Tuning a minibinder against a NIPSNAP family protein

The target is a NIPSNAP family containing protein from an Actinomycetes bacterium, possibly a single domain of it: MKTTQLRRYEIQPGAMDAFVEWFSGPLVTARTAHGFHPESAFVDSRENLFFWVVSHEGAEDEFLAAEKIYEESAERALAFESYPGTITAKQASIVRPIPV

The starting binder is an 83-residue miniprotein: SDVFEELAKKLIKILRAASDEDDEKVIRKVRRLVRKAYKKNKKSKAKKALYKTLLRKVKKFKNKSDVKKFVKRVFAFVKNKSV

Folding the sequences together gives this model.
Amino acid sequence: MKTTQLRRYEIQPGAMDAFVEWFSGPLVTARTAHGFHPESAFVDSRENLFFWVVSHEGAEDEFLAAEKIYEESAERALAFESYPGTITAKQASIVRPIPV
Amino acid sequence: SDVFEELAKKLIKILRAASDEDDEKVIRKVRRLVRKAYKKNKKSKAKKALYKTLLRKVKKFKNKSDVKKFVKRVFAFVKNKSV
Repeated sequence: MKTTQLRRYEIQPGAMDAFVEWFSGPLVTARTAHGFHPESAFVDSRENLFFWVVSHEGAEDEFLAAEKIYEESAERALAFESYPGTITAKQASIVRPIPV
Repeated sequence: SDVFEELAKKLIKILRAASDEDDEKVIRKVRRLVRKAYKKNKKSKAKKALYKTLLRKVKKFKNKSDVKKFVKRVFAFVKNKSV
């Protein structure tokens, strides 16, 4: 059983390349150290939006517990040492993947 | 209302007062604050690792510019909690 979350970030105009570089390296490293698996990621360059889908083994309460540990972690703090300062807004939703 | 959010608030207070203080004084205030946070949290394995990392960074500060960069990074970490 797996819990899946869709995340949507607004990125400062002109900063998407720096954000993607940071996301793909340091941030994904910190996430995977805590059992979070990136399933997919997408850029909308015209609207300066970044979307990604992340999963973690277990039910929603296990996902939220792991996220709380991750939020306070040394791994996340290490990733944020190189954070480019580009996120201007965030949304997240627990979602159910469907076969297509 | 977490321990790290408390640290961030106190760091901002130090930074706001820093324009009128010399570099050595500002650096000492930040080091003392981070050391206090480490001592308060060293019994938690997860939090101990975090604060130990912060202690290593503040020991290397040379000037107020290093303090400003550090405070900005702490803020980004807190502001972007779910990221």

The site centres on a largely helical stretch of the target, from E67 to E81, where acidic side chains mix with nonpolar ones. Beside it lies a pocket lined by target residues including Y9, W22, F80 and I87, with the basic R7, R31 and K90 nearby. The binder meets this surface with helix 3, helix 4 and its C-terminal tail.

All structures and outcomes here come from a prediction model, and real binding may differ. Each design is made from, and compared with, the best one so far, called the baseline.

1. Q: What does A46→I/S82→G do? Binder A46, in helix 3, has no steady contact, while S82 in the tail hydrogen-bonds to target R7 and R31. A: The pair is expected to enhance affinity and becomes the baseline. I46 packs against target I69 and E72. G82 gives up the side-chain bond to R7, but its backbone holds R7 and R31 and adds E71. Extra nonpolar contact and a more pliable tail could both contribute.

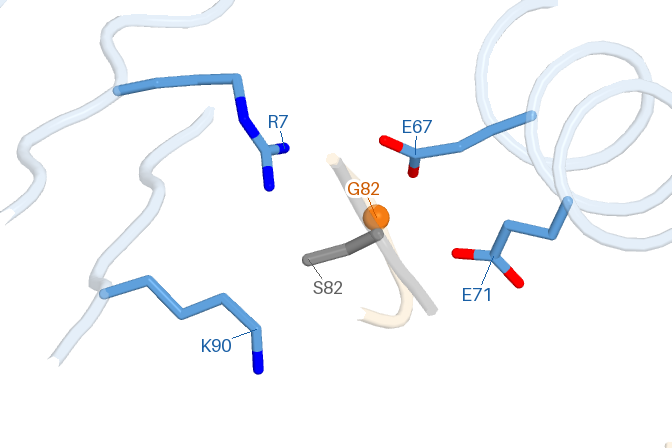
S82→G near target R7, E67, E71 and K90, with the old side chain gray, the new one orange and target residues blue. Here and below, any dashes link polar atoms that lie close in one sampled model; the text goes by what most predictions agree on, which may be fewer bonds.

2. Q: How does L50→K/N80→Q fare? Binder L50, in helix 3, rests on target E72 and S73. N80 in the tail lies against target F80 and bonds to R76 through its backbone. A: The predicted effect is strongly negative, and the model cannot place the binder reliably. Lysine may pack less well than leucine despite the nearby acid, or the longer glutamine may crowd the tail.

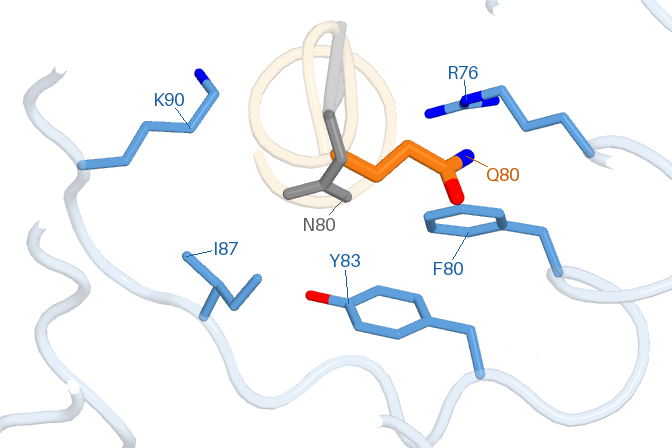
N80→Q among target R76, F80, Y83, I87 and K90.

3. Q: What about F77→G/N80→D? Binder F77, in helix 4, packs against target E72, R76 and A77, and N80 touches target F80. A: Affinity is expected to fall sharply, with no dependable binding geometry. Glycine removes a central ring and tends to loosen helices, while aspartate puts a charge beside an aromatic surface. Either could be responsible.

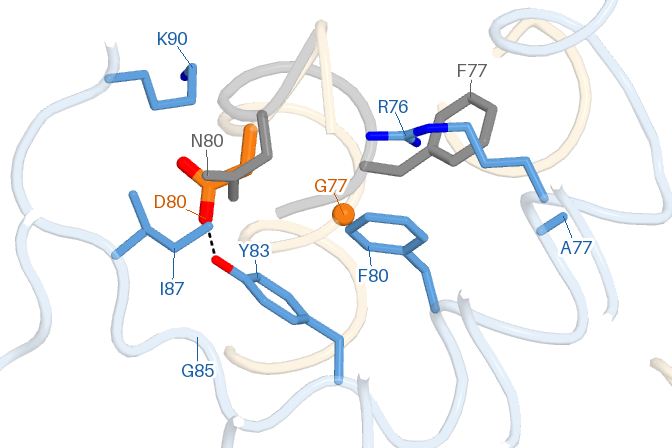
N80→D and F77→G with target R76, A77, F80 and Y83.

4. Q: What follows from K47→M/F77→Q? Binder K47, in helix 3, only grazes target E72, whereas F77 lies across E72, R76 and A77. A: This design is expected to reduce affinity greatly, and its placement is uncertain. Trading a well-packed ring for a polar amide seems the likelier cause, though the methionine is not tested alone.

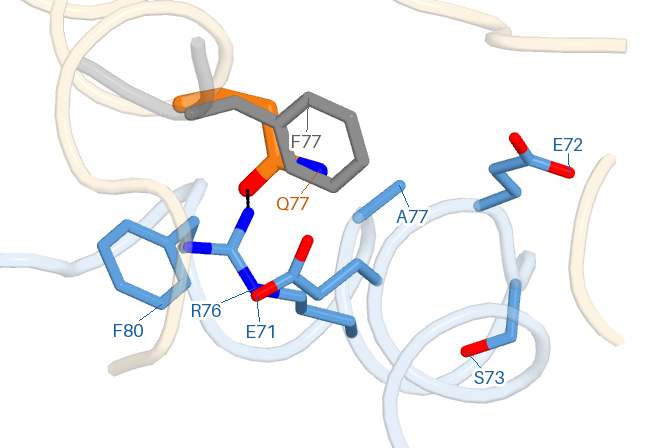
F77→Q beside target E72, R76, A77 and F80.

5. Q: Where does S1→K/K57→H lead? The backbone of binder S1 hydrogen-bonds to target E72, and K57 in helix 3 forms a salt bridge with target E81. A: The predicted effect is negative. K1 makes no lasting contact, and H57 still packs on E81 but offers a hydrogen bond in place of the salt bridge. Binder R73 also loses its bond to the E81 backbone. Histidine, shorter and mostly neutral, is plausibly a poorer partner for glutamate.

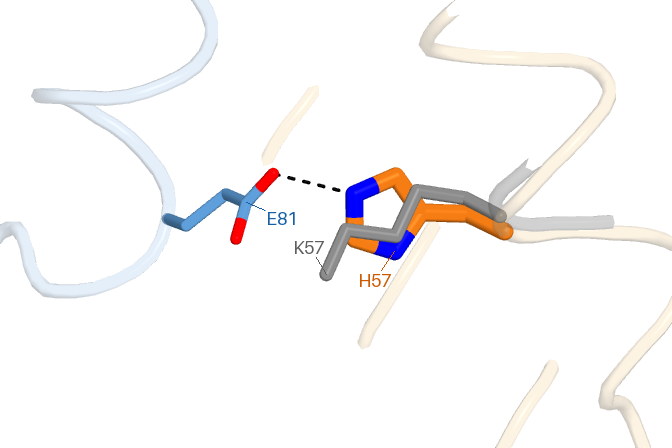
K57→H next to target E81.

6. Q: What happens with F77→Y/N80→L? Both binder residues bond to target R76 through their backbones, with F77 also packing on target A77 and N80 on target F80. A: A large loss of affinity is predicted, and no trustworthy complex emerges. Tyrosine adds only a hydroxyl, but there may be no room for it. Alternatively, leucine may not support the tail shape that asparagine allows.

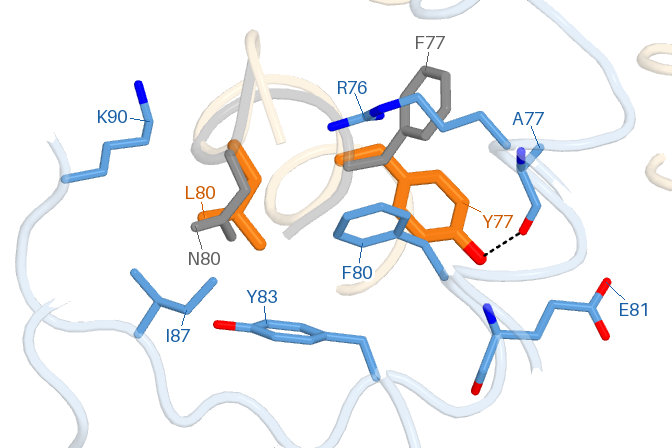
F77→Y and N80→L with target R76, A77, F80 and Y83.

7. Q: How about K57→R/V83→A? Binder K57 pairs with target E81. V83, the binder's terminal residue, sits among target Y9, W22, F80, I87 and K90. A: The predicted effect is heavily negative, leaving the binder without a settled position. Arginine preserves the positive charge, so suspicion falls mainly on alanine, which would leave the pocket underfilled.

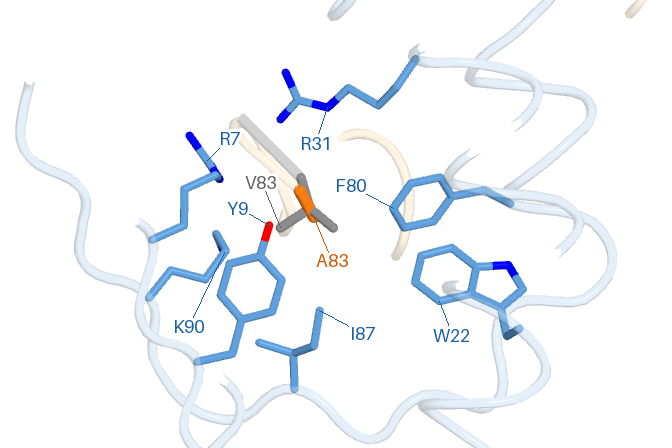
V83→A among target Y9, W22, F80, I87 and K90.

8. Q: What comes of K47→S/V83→H? Binder K47 brushes target E72, and V83 occupies the pocket at target Y9 and W22. A: The mutations are expected to reduce affinity severely, and the model finds no convincing fit. Histidine is larger and more polar than valine. Read with design 7, this suggests a pocket selective for size and nonpolar character, although K47→S may share the blame.

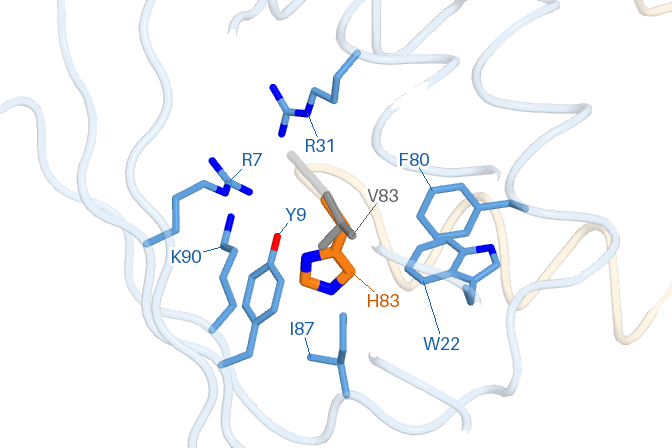
V83→H among target Y9, W22, F80, I87 and K90.

9. Q: What is the effect of N80→V/G82→Y? Binder N80 leans on target F80, and the G82 backbone bonds to target R7, R31 and E71. A: Predicted affinity drops steeply, and the arrangement of the complex is unclear. A branched valine and a bulky tyrosine could each keep the tail from the shape its backbone bonds require.

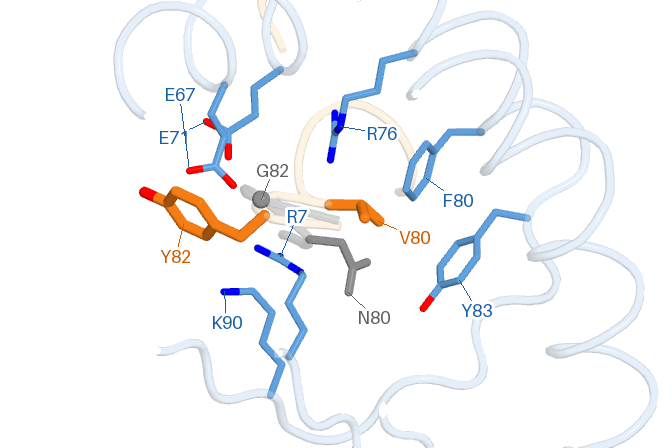
G82→Y and N80→V with target R7, E71, R76 and F80.

10. Q: How does I46→F/K81→S turn out? Binder I46 packs on target I69 and E72, while K81 in the tail lightly touches target R7, E71, R76 and K90. A: The predicted effect is very negative, with no reliable docking. Phenylalanine may be too large for the spot isoleucine fills, or serine may forfeit a helpful charge near E71. The earlier contacts do not settle which.

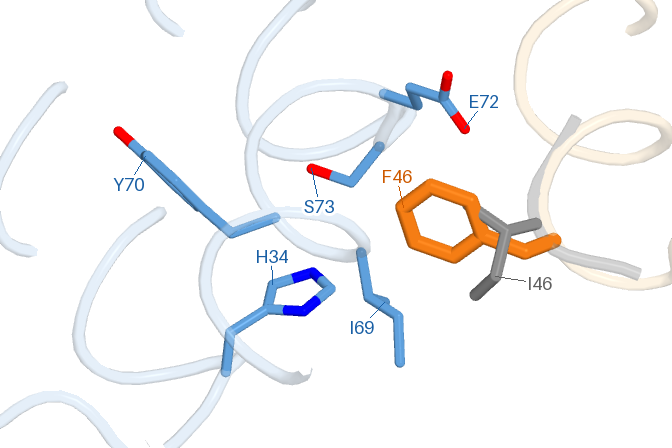
I46→F, laid onto the earlier design's pose, near target H34, I69, Y70 and E72.

11. Q: What does K47→F/R73→K bring? Binder K47 has only a glancing contact with target E72. R73, in helix 4, packs on target E81 and hydrogen-bonds to its backbone. A: It is expected to reduce affinity. F47 now packs on E72, but binder I46 loses its own contact there, and K73 keeps the backbone bond without the packing. The new ring may simply displace a neighbour instead of adding to the interface.

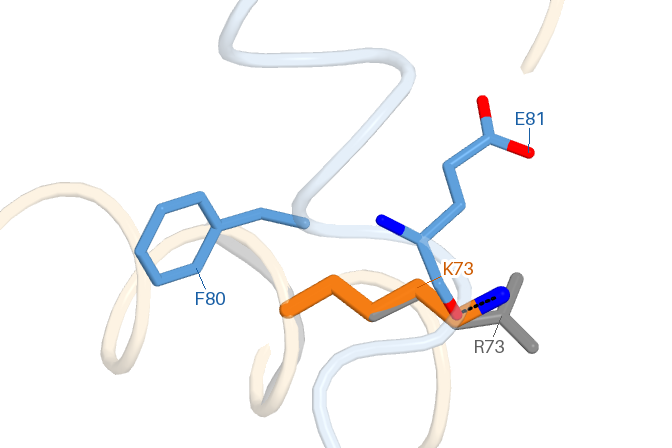
R73→K beside target F80 and E81.

12. Q: And K57→G/R73→E? Both original binder residues are positively charged and touch target E81. A: The model predicts a major loss of affinity and gives no credible placement. Glycine removes the salt bridge, and the new glutamate would face another acid, so attraction at E81 probably turns into repulsion.

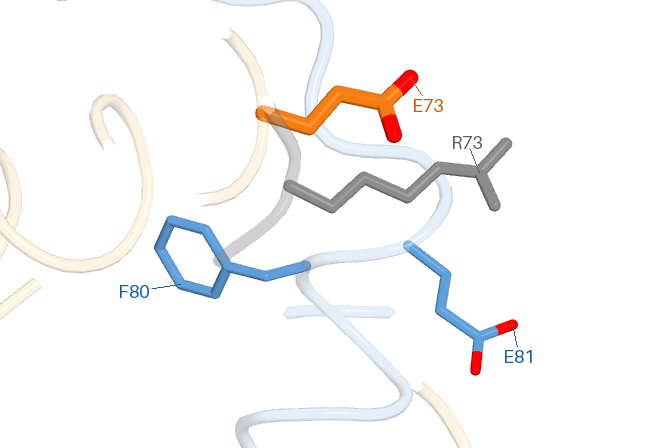
R73→E beside target F80 and E81.

13. Q: What results from R73→G/K81→R? Binder R73 holds the backbone of target E81, and binder K81 skims target E71 and its neighbours. A: Expected affinity is essentially unchanged, so the baseline stays. G73 hardly reaches the target, while R81 packs on E71. Elsewhere, binder T53 gains contact with target A74 and binder N80 with target Y83, but L50 slips off target E72. Gains may offset losses, and R73 appears dispensable in this setting.

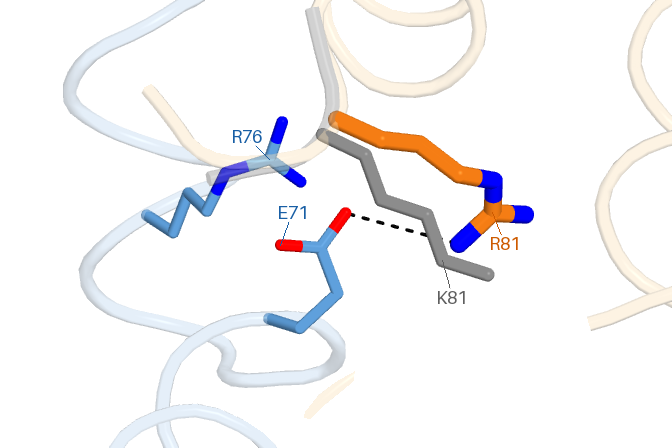
K81→R near target E71 and R76.

14. Q: How does K57→L/K81→Y compare? Binder K57 makes the salt bridge to target E81, and binder K81 lies loosely near target E71. A: The predicted effect is sharply negative, and the binding mode is unresolved. The mutations remove positive charge near both glutamates, which plausibly matters on so acidic a surface. The tyrosine may also crowd the tail.

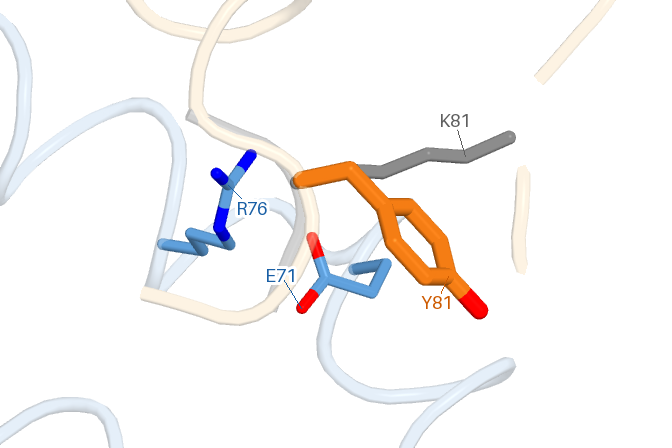
K81→Y near target E71 and R76.

15. Q: What do we get from N80→Y/G82→W? Binder N80 contacts target R76 and F80, and G82 lies close to target R7, R31 and E71. A: This pair is expected to reduce affinity drastically, with no well-defined complex. As in design 9, the likely trouble is bulk in a segment whose backbone needs to approach the target closely.

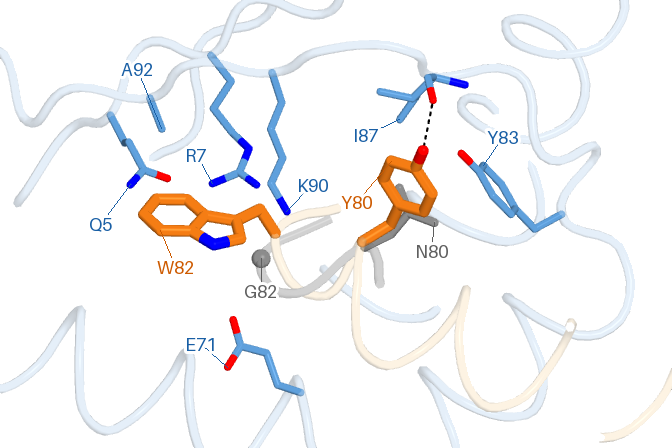
G82→W and N80→Y with target R7, E71, Y83 and K90.

16. Q: What does K47→L/L50→V change? In the binder's helix 3, K47 just reaches target E72, and L50 packs on E72 and S73. A: Much weaker binding is predicted, and the binder's position is in doubt. Valine is shorter than leucine and less suited to helices, and a charge near E72 is lost too. Still, such modest contacts do not fully explain so large an effect.

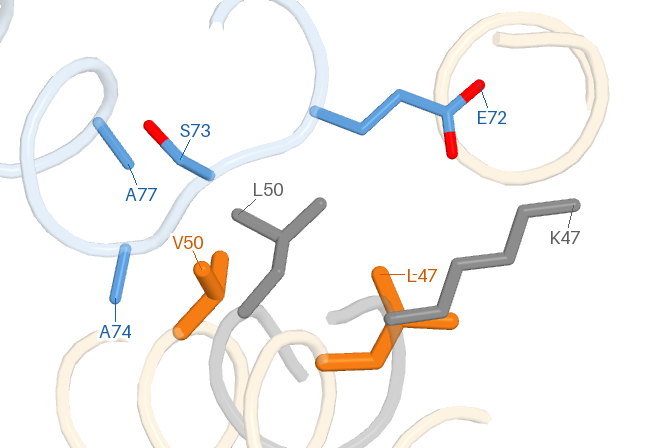
L50→V and K47→L with target E72, S73, A74 and A77.

17. Q: How does L50→Y/N80→V perform? Binder L50 sits against target E72 and S73, and N80 against target F80. A: The predicted effect is deeply negative, without a believable bound structure. Tyrosine may overfill the leucine's place. Valine at 80 also appears in design 9, which casts suspicion on it, but neither design isolates it.

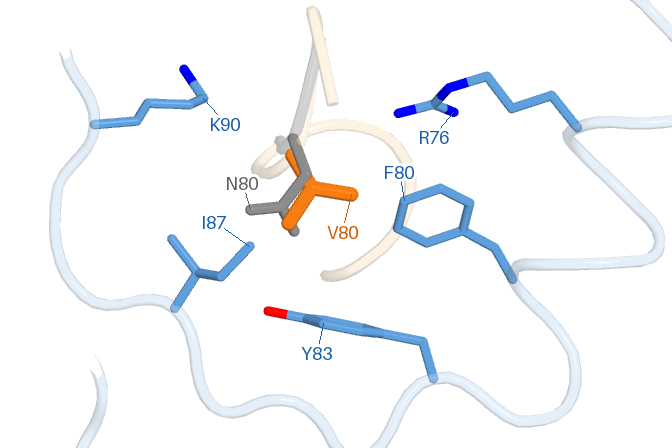
N80→V among target R76, F80, Y83, I87 and K90.

18. Q: What is the outcome of T53→F/K57→R? Binder T53, in helix 3, scarcely touches target A74 and L78, while K57 pairs with target E81. A: The design is expected to enhance affinity greatly and becomes the baseline. F53 packs on target A77, L78 and E81, and R57 retains the salt bridge and packing at E81. The ring plausibly covers a nonpolar patch that threonine left open, although arginine may contribute. Its presence here also points to V83→A as the problem in design 7.

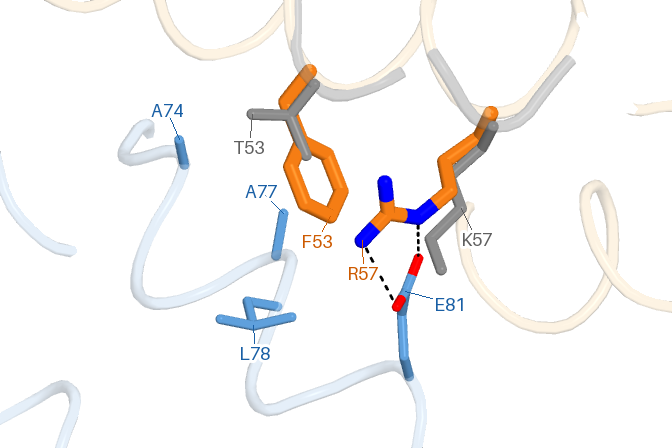
T53→F and K57→R with target A74, A77, L78 and E81.

19. Q: What does A49→R/L54→Y do? In the binder's helix 3, A49 makes faint contact with target A74, and L54 has no consistent partner. A: The predicted effect is positive, and both mutations are kept. R49 forms a salt bridge with target E75, and Y54 packs on target A77. The longer side chains seem to extend the interface from underused positions, though their shares cannot be separated.

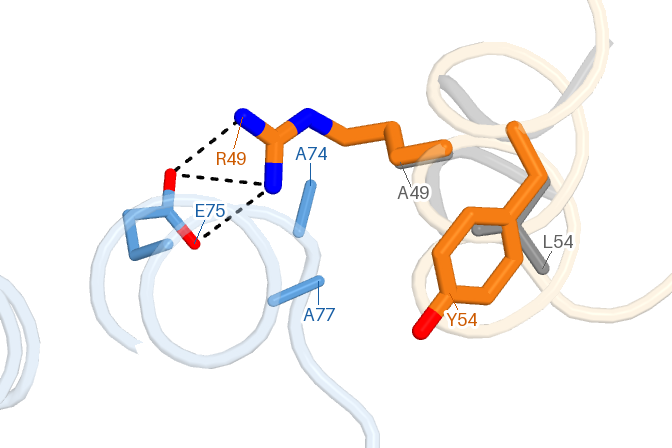
A49→R and L54→Y with target A74, E75 and A77.

The best design overall is design 19, which carries A46→I/A49→R/T53→F/L54→Y/K57→R/S82→G. Its interface is modelled with confidence, and it is expected to bind far better than the starting binder: SDVFEELAKKLIKILRAASDEDDEKVIRKVRRLVRKAYKKNKKSKIKKRLYKFYLRRVKKFKNKSDVKKFVKRVFAFVKNKGV

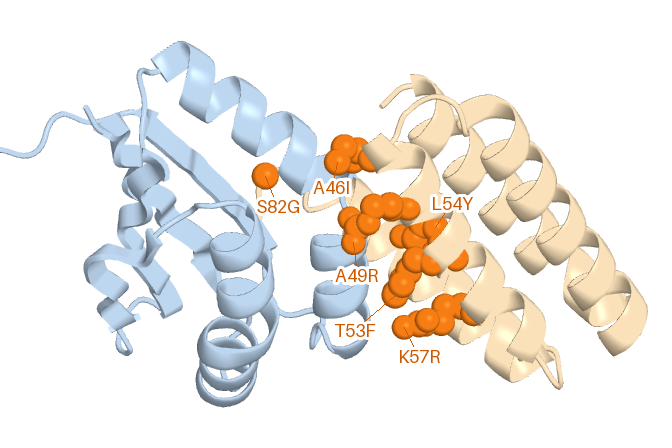
The final complex, with the target pale blue, the binder pale orange and side chains that differ from the start as orange spheres.

So what does this target want? Mutations always come in pairs here, so preferences at single positions are inferences. Along helix 3, the predictions favor nonpolar and aromatic side chains that reach the target's helical face: isoleucine at 46 against target I69, phenylalanine at 53 against A77 and L78, and tyrosine at 54 against A77. They also favor long, positive side chains at binder 49 and 57, paired with target E75 and E81.

In helix 4 and the tail, the predictions favor keeping phenylalanine at 77, asparagine at 80 and valine at 83, the last filling the pocket at target Y9 and W22. Glycine suits binder position 82, where the backbone does the bonding, and lysine or arginine suits 81, near target E71. Binder R73 supports the contact with target E81 but seems more negotiable.

The predictions argue against bulky rings in the tail, a smaller or more polar residue at binder 83, and stripping positive charge from around target E81. They also counsel caution at binder 47 and 50, where every design with a mutation is predicted to lose affinity. The modelled gains come mostly with larger side chains at helix 3 positions that face the target but scarcely touch it, while the existing anchors stay in place.